A phenylalanine presented on a strand is the landmark of this site on NADH dehydrogenase [ubiquinone] 1 alpha subcomplex assembly factor 3, the target of a 92-residue minibinder. Every structure here is a prediction, and every effect on binding is a computational judgment of the modelled interface, with nothing measured.

Target sequence: MDMLGQTPAPSTSVDICSSDGFKLNSGVSIYDGNGVLLVGGEAFAWQPWGPELRLVNAKGQWEVSEEAFAVLDLLWPRPDLLILGLGPEMRPLSPAMRRYLGSLGLRVEVLDTRNAASQFNMLATERGVDEVAAALIPIGWREGIGANYD

Starting binder: GTVRLTEREQEILVRFLEETAGFVEERSVLQENYRIVNRKLNEPGVEELPYAYLLLLGVLYSAFAFDGADPETPELRELRALFKALFRRAHQ

Modelled complex:
Amino acid sequence: MDMLGQTPAPSTSVDICSSDGFKLNSGVSIYDGNGVLLVGGEAFAWQPWGPELRLVNAKGQWEVSEEAFAVLDLLWPRPDLLILGLGPEMRPLSPAMRRYLGSLGLRVEVLDTRNAASQFNMLATERGVDEVAAALIPIGWREGIGANYD
Amino acid sequence: GTVRLTEREQEILVRFLEETAGFVEERSVLQENYRIVNRKLNEPGVEELPYAYLLLLGVLYSAFAFDGADPETPELRELRALFKALFRRAHQ
């Protein structure tokens, strides 16, 4: 029996934002301090941080390696909009990060994770999961520590 | 939806899974999805891959290339090109 079945129910909304992860309407759960990448109705564990568990540069701007978004470069067609949830609080993206995401042809909406999840739920329902993607950091994220500290 | 694989494309993806098995064993979040895709790609006579499995392979590639290896090696650049072609084909 294939655990994914033939075509699992799509993940069109985030039902739970917890300190260490997420639960989707499809029944998919991503926990243990992982972020979630929501693409095409699928949900994947996402770890944009490096080994130092940092998402914020010395200037206080959100900045991760371009590799964190590498799967979006593979897609055809790319979604029109990426909703980016930065964790417990909103911050500006670094100029380099904003330029990189723009180079992928994505419009980017930057929010704290609770608000990002709410916006994804509304827009994925209205526009469809092929047009809207999300990348969300758990609300329990603490710089230098991660979100899996229970 | 599904995407049709040539025999060579299947061989490339199977080899990719073989080369990433150790990387996946260290990452529990990837292990179950790896098992599912690996079983599917090693079935005799597989000609088509469900779109969800193509997405899983893309996520595994991205995790491996940027966390476990170097995405700019010739082998991983060629694999990236293959994924881009497969995603385009899946939407035809």
């Amino acid at each position: 029996m294939d655990m994914l079945g033939q075509t699992p129910a799509p993940s069109t909304s985030v039902d739970i934002c917890s300190s260490d992860g997420f639960k989707l309407n499809s029944g998919v759960s991503i926990y243990d301090g992982n972020g979630v990448l929501l693409v095409g109705g699928e949900a994947f564990a996402w770890q944009p941080w490096g080994p130092e568990l940092r998402l914020v540069n010395a200037k206080g701007q959100w900045e991760v390696s371009e590799e964190a978004f590498a799967v979006l470069d593979l897609l055809w067609p790319r979604p029109d909009l990426l909703i980016l949830g930065l964790g417990p609080e909103m911050r500006p993206l670094s100029p380099a990060m904003r330029r990189y995401l723009g180079s992928l042809g994505l419009r980017v909406e930057v929010l704290d994770t609770r608000n990002a999840a709410s916006q994804f739920n509304m827009l994925a329902t209205e526009r469809g999961v092929d047009e809207v993607a999300a990348a969300l950091i758990p609300i329990g994220w603490r710089e230098g520590i991660g979100a899996n500290y229970d | 939806g599904t995407v049709r694989l040539t025999e060579r494309e299947q061989e490339i993806l199977v080899r990719f899974l073989e080369e990433t098995a150790g990387f996946v064993e260290e990452r529990s979040v990837l292990q179950e999805n790896y098992r599912i895709v690996n079983r599917k790609l090693n079935e005799p006579g597989v000609e088509e891959l469900p779109y969800a499995y193509l997405l899983l392979l893309g996520v595994l590639y991205s995790a491996f290339a940027f966390d476990g290896a170097d995405p700019e090696t010739p082998e991983l650049r060629e694999l990236r090109a293959l994924f881009k072609a497969l995603f385009r084909r899946a939407h035809q």

At the start, the binder's third helix covers that landmark, target Phe44, with Leu55, Leu56 and Val59, and also meets the target helix running from Glu67 to Leu74. Binder helix 4 lies along target residues Asp73 to Pro77, while helix 2 reaches target Leu4 and Ala45.

What happens on changing Glu32 to Gln in binder helix 2? Computed binding stays about level, and the starting design remains the current lead. Neither side chain keeps a steady contact with the target, so removing the charge probably costs little. Binder Ala52 picks up a contact with target Glu42, to no evident benefit.

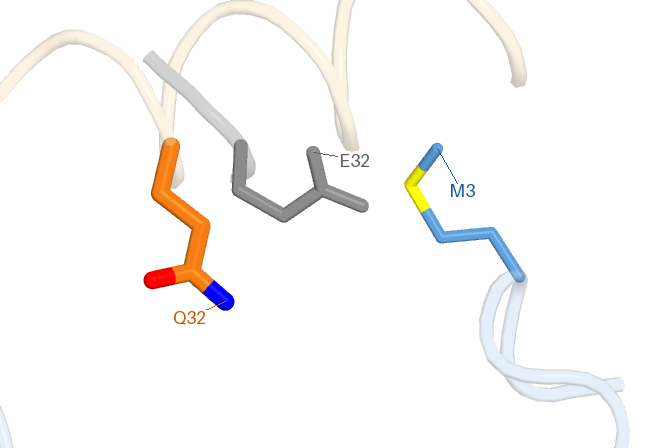
Glu32 to Gln near target Met3, with the old side chain gray, the new one orange and the target blue. Only one of the repeated predictions is pictured each time, with dashes for its possible hydrogen bonds; the discussion ignores those that don't recur across predictions.

How about Ala65 to Val in helix 3, together with Phe83 to Leu in helix 4? The predicted effect is strongly positive, and this mutant becomes the current lead. Val65 reaches target Glu67, where alanine had no steady contact, and Leu83 keeps the contact with target Leu74. Binder Tyr61 now meets target Ala70, and binder Ser62 shifts its hydrogen bonding from the backbone of target Val71 to that of Glu67 and Ala70. Helix 3 may be seated better, but neither change can be credited alone.

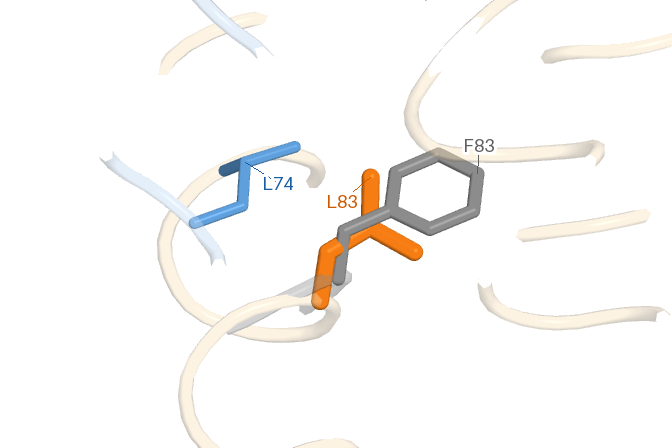
Phe83 to Leu beside target Leu74.

What does Val29 to Tyr do in helix 2? Computed binding goes up sharply, and the change is carried forward. Valine touched only target Ala45, whereas tyrosine spans Ala45 and Gln47, so its longer, flatter side chain plausibly covers more of this surface. Elsewhere, binder Leu55 gains target Val39, and binder Ser62 adds a hydrogen bond to the backbone of target Ala68.

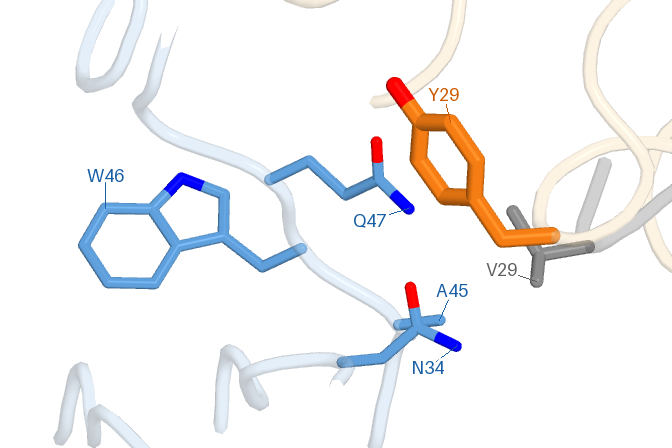
Val29 to Tyr with target Asn34, Ala45, Trp46 and Gln47.

And Tyr61 to Leu, in helix 3? This mutant underperforms in silico, so tyrosine stays. The ring rested against target Ala70, while leucine only grazes target Leu74. Binder Ser62 also loses its bond to target Ala68, and binder Leu83 its contact with Leu74, which suggests that the ring helps position its neighbors.

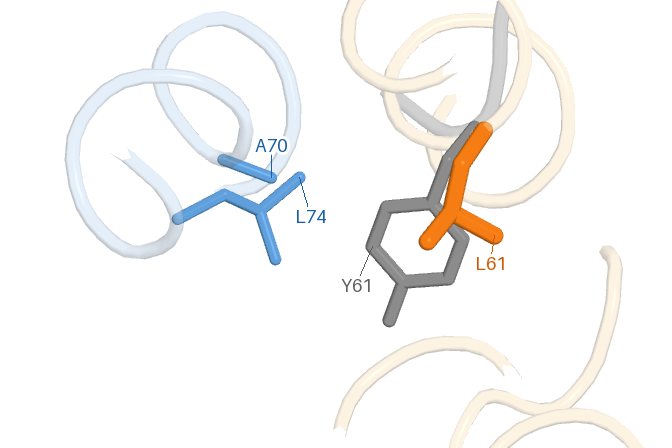
Tyr61 to Leu with target Ala70 and Leu74.

What follows from Gly58 to Trp in the same helix? It is predicted to impair binding severely and is dropped. Glycine lies just within reach of target Val71 and Leu74, and with tryptophan the binder cannot be placed reliably. There are no new contacts to interpret, but the likely explanation is that the helix passes too close to the target to admit a bulky ring.

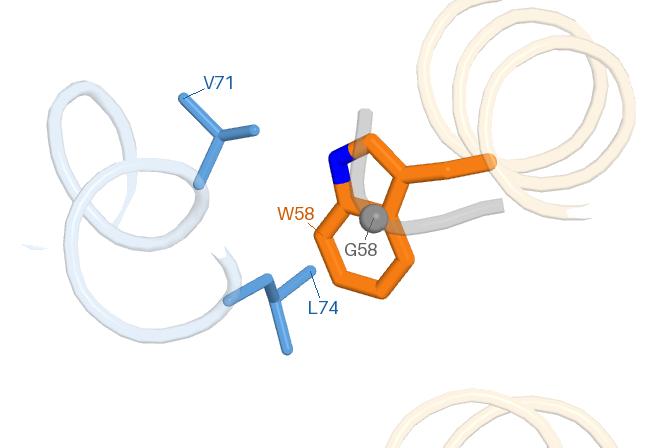
Gly58 to Trp with target Val71 and Leu74.

How does Leu55 to Arg fare, also in helix 3? The predicted effect is strongly negative, and leucine is retained. It nestles against target Val39, Glu42 and Phe44, whereas the arginine mutant has no dependable modelled arrangement. Although Glu42 might look like a charge partner, this patch is largely nonpolar, and burying a charge there probably costs too much.

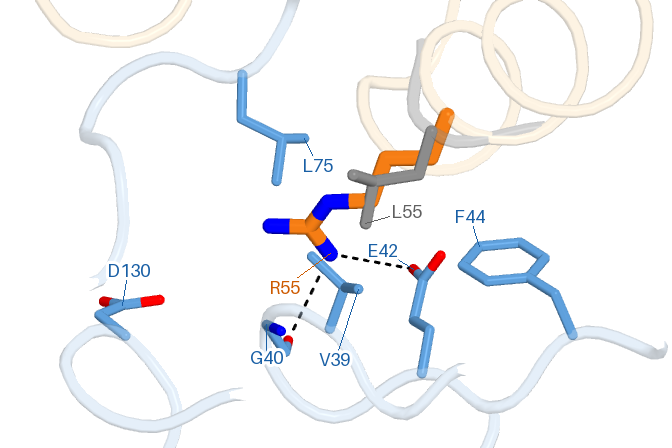
Leu55 to Arg among target Val39, Gly40, Glu42, Phe44, Leu75 and Asp130.

What about Phe66 to Asn, farther along helix 3? Predicted binding is about the same, and the current lead stands. Phenylalanine lies across target Pro48, Trp49, Ser65, Glu67 and Ala68. Asparagine still touches Glu67 and Ala68, and it hydrogen bonds to target Ser65 and the backbone of Gln47, Pro48 and Ala68. These polar contacts appear to compensate for the lost ring.

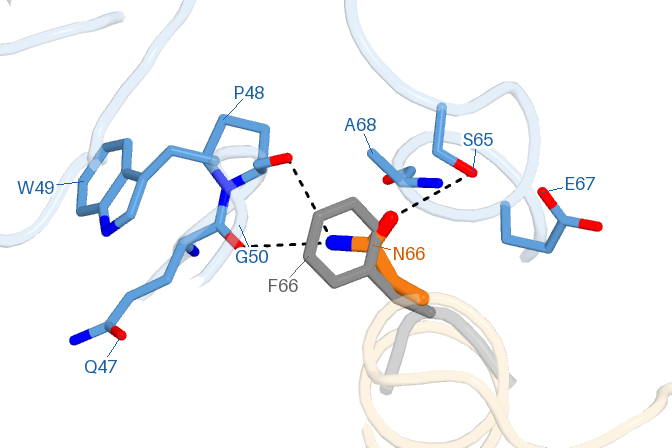
Phe66 to Asn with target Gln47 through Gly50, Ser65, Glu67 and Ala68.

Where does Arg88 to Ile, in helix 4, leave the design? Its predicted effect is neutral, and arginine stays. Both side chains lean on target Trp76, suggesting that this contact needs no positive charge. Binder His91 gains a hydrogen bond to the Trp76 backbone, while binder Ser62 loses its bond to target Ala68.

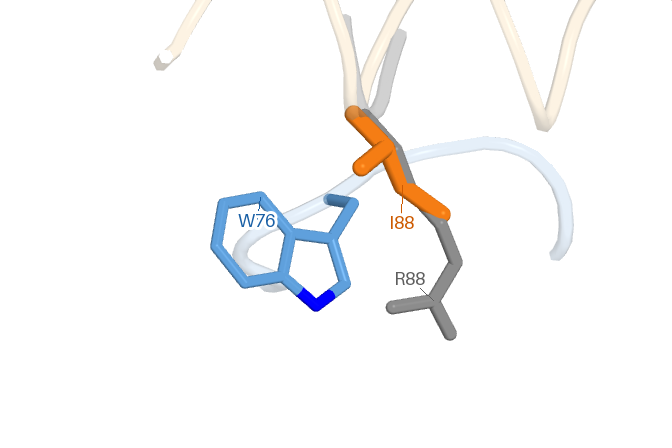
Arg88 to Ile beside target Trp76.

What comes of Leu56 to Phe in helix 3? The mutant outperforms the current lead in silico and replaces it. Either residue contacts target Phe44, but an aromatic ring may fit more closely against another ring. Binder Asn33, Ala52 and Tyr53 also gain contacts with target Leu4, so the benefit may be spread more widely, even though binder Lys84 loses some packing against target Asp73.

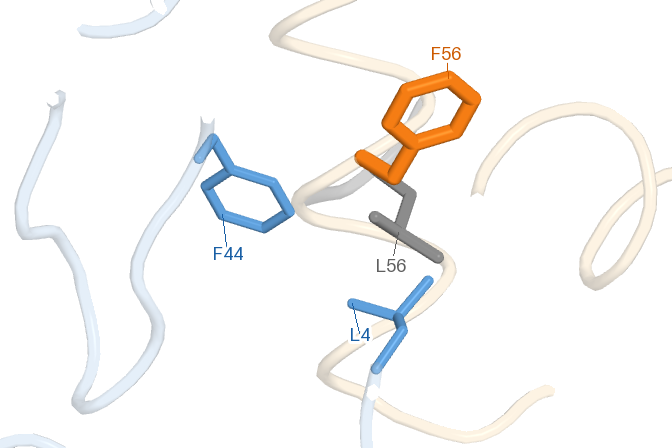
Leu56 to Phe with target Leu4 and Phe44.

And Arg88 to Tyr, back in helix 4? Computed binding hardly moves, so the change is not kept. Tyrosine meets target Trp76, as arginine does and isoleucine did. Pairing aromatic rings is evidently no general recipe for improvement.

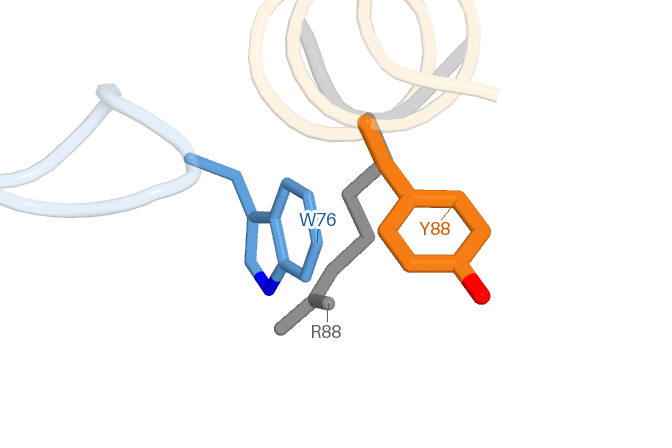
Arg88 to Tyr beside target Trp76.

What is the effect of Phe66 to Leu in helix 3? The mutant ties in silico, and phenylalanine remains. Leucine holds target Pro48, Glu67 and Ala68 but gives up Trp49 and Ser65. Contacts of binder Ala52 with target Leu4 and binder Ser62 with target Val71 also lapse. As with asparagine, the ring's full reach seems dispensable.

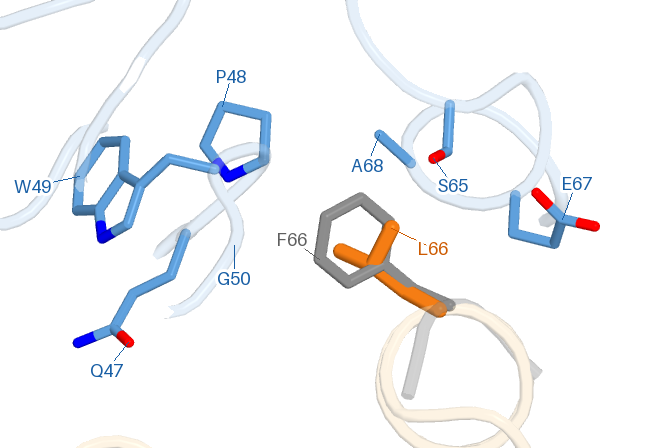
Phe66 to Leu with target Gln47 through Gly50, Ser65, Glu67 and Ala68.

How does the neighboring change, Val65 to Arg, turn out? It is predicted to leave binding much as it is, so valine stays. Arginine preserves the packing against target Glu67 and adds a salt bridge to it. However, the bridge between binder Lys84 and target Asp73 disappears, and binder Tyr61 moves from target Ala70 to Leu74. Gains and losses may cancel, or these charge pairs may be worth little in water.

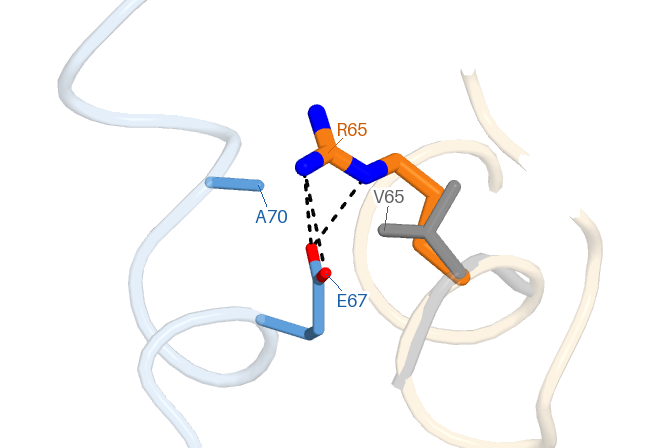
Val65 to Arg with target Glu67 and Ala70.

What if Asn33 to Asp in helix 2 comes with Ser62 to Met in helix 3? Computed binding is essentially unchanged, and neither is adopted. Asn33 contacted target Leu4, while aspartate merely brushes target Met3 and Phe44. Methionine gives up serine's hydrogen bonds to the target backbone and lies along Ala68, Phe69, Ala70 and Val71. Binder Ala52 and Tyr61 lose target Leu4 and Ala70, respectively. Nonpolar contact may substitute for the bonds, but the paired changes obscure each other's effects.

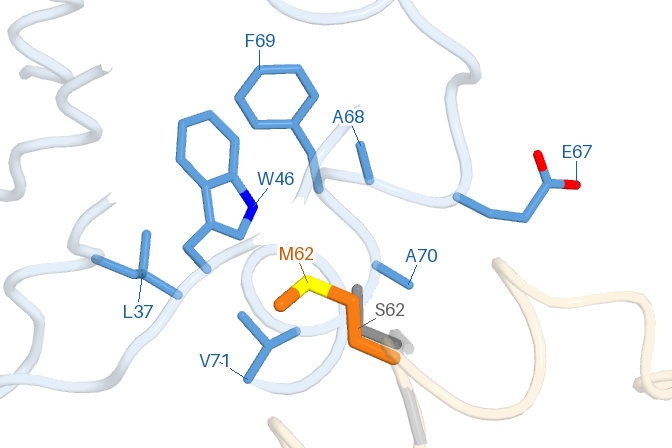
Ser62 to Met with target Leu37, Trp46 and Glu67 through Val71.

What does Tyr29 to Leu bring to helix 2? Computed binding goes down, and tyrosine is kept. Leucine still reaches target Ala45 and Gln47 and even adds Asn34, while binder Ala52 loses target Leu4. The contacts alone do not explain the drop. Since valine and leucine both trail tyrosine, its ring or hydroxyl may suit this surface better than a branched side chain.

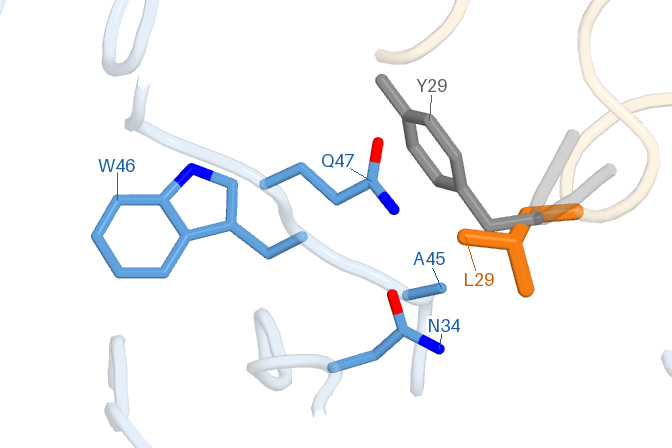
Tyr29 to Leu with target Asn34, Ala45, Trp46 and Gln47.

How about Val65 to Ile in helix 3? The predicted effect is negligible, leaving the current lead in place. Both branched side chains rest on target Glu67, and the extra carbon finds no new partner. Binder Ile36 gains target Leu4 as binder Ala52 loses it, and binder Ser62 slips off target Val71.

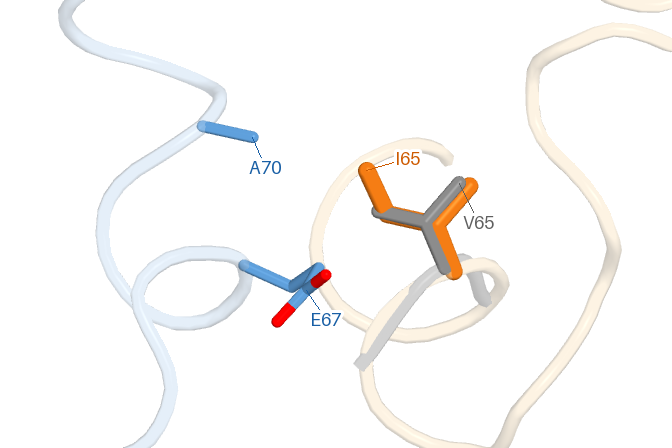
Val65 to Ile with target Glu67 and Ala70.

What results from Glu32 to Asp in helix 2, plus Arg88 to Lys in helix 4? This mutant performs about equally in silico and is set aside. In the current lead, Glu32 touches target Asp2, a contact the shorter aspartate does not sustain. Lysine maintains the contact with target Trp76, and binder Ala52 again loses target Leu4. Both changes conserve charge, and the lost contacts appear to matter little.

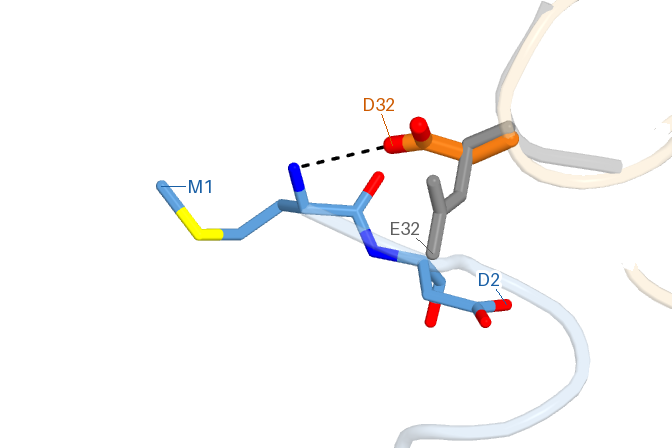
Glu32 to Asp near target Met1 and Asp2.

What happens with Lys84 to His in helix 4? Computed binding holds steady, and lysine remains. Histidine keeps the contact with target Leu74 but lacks the salt bridge to target Asp73, which suggests that the bridge contributes little.

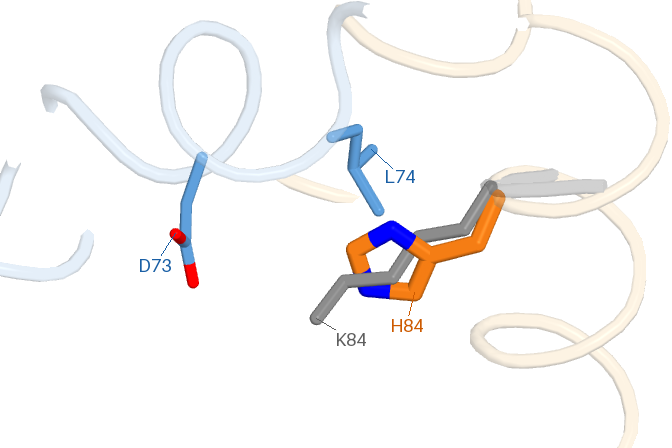
Lys84 to His with target Asp73 and Leu74.

And how does Arg15 to Glu fare in helix 1? No real shift in binding is predicted, so the change is not carried forward. Neither residue has a lasting contact with the target, which probably explains why reversing the charge is tolerated. Binder Ile36 gains a contact with target Leu4 without apparent benefit.

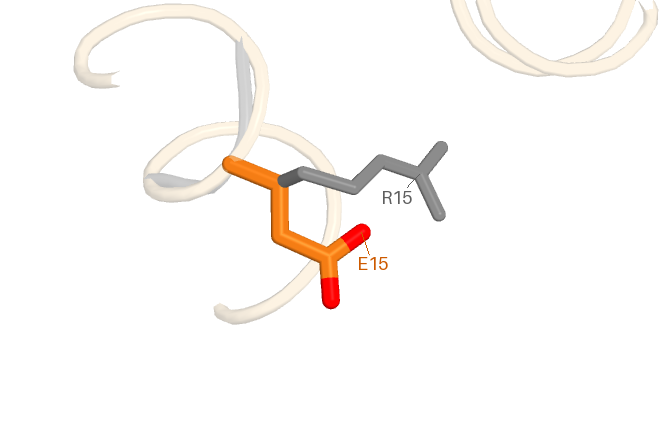
Arg15 to Glu, with no target residue close enough to be drawn.

The best design overall combines Val29 to Tyr, Leu56 to Phe, Ala65 to Val and Phe83 to Leu. It far outperforms the start in silico, and its interface is predicted with confidence.

Final binder: GTVRLTEREQEILVRFLEETAGFVEERSYLQENYRIVNRKLNEPGVEELPYAYLLFLGVLYSAFVFDGADPETPELRELRALLKALFRRAHQ

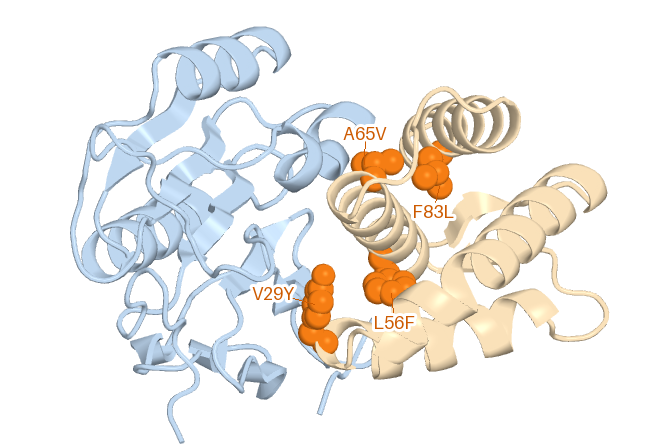
The final complex, with the target pale blue, the binder pale orange and side chains that differ from the start as orange spheres.

What, then, does this target want from a binder? The predictions favor a nonpolar face on helix 3 over target Val39 and Phe44, built from Leu55, an aromatic Phe56 and Val59, with tiny Gly58 where the target helix comes close. They favor tyrosine at binder position 29, against target Ala45 and Gln47, and at position 61, against target Ala70. Binder Val65 and Leu83 are favored as a pair, with isoleucine or arginine serving about equally at 65. Binder Ser62 bonds to the target backbone, and binder Phe87 and His91 cover target Leu74 to Pro77, though no mutant isolates their contributions.

There is more freedom at binder position 66, which accepts nonpolar packing or hydrogen bonding, and at 88, where varied side chains can rest on target Trp76. Salt bridges from positions 65 and 84 show no clear predicted advantage. What the predictions disfavor is replacing either of those tyrosines with leucine and, above all, putting a bulky residue at 58 or a positive charge at 55.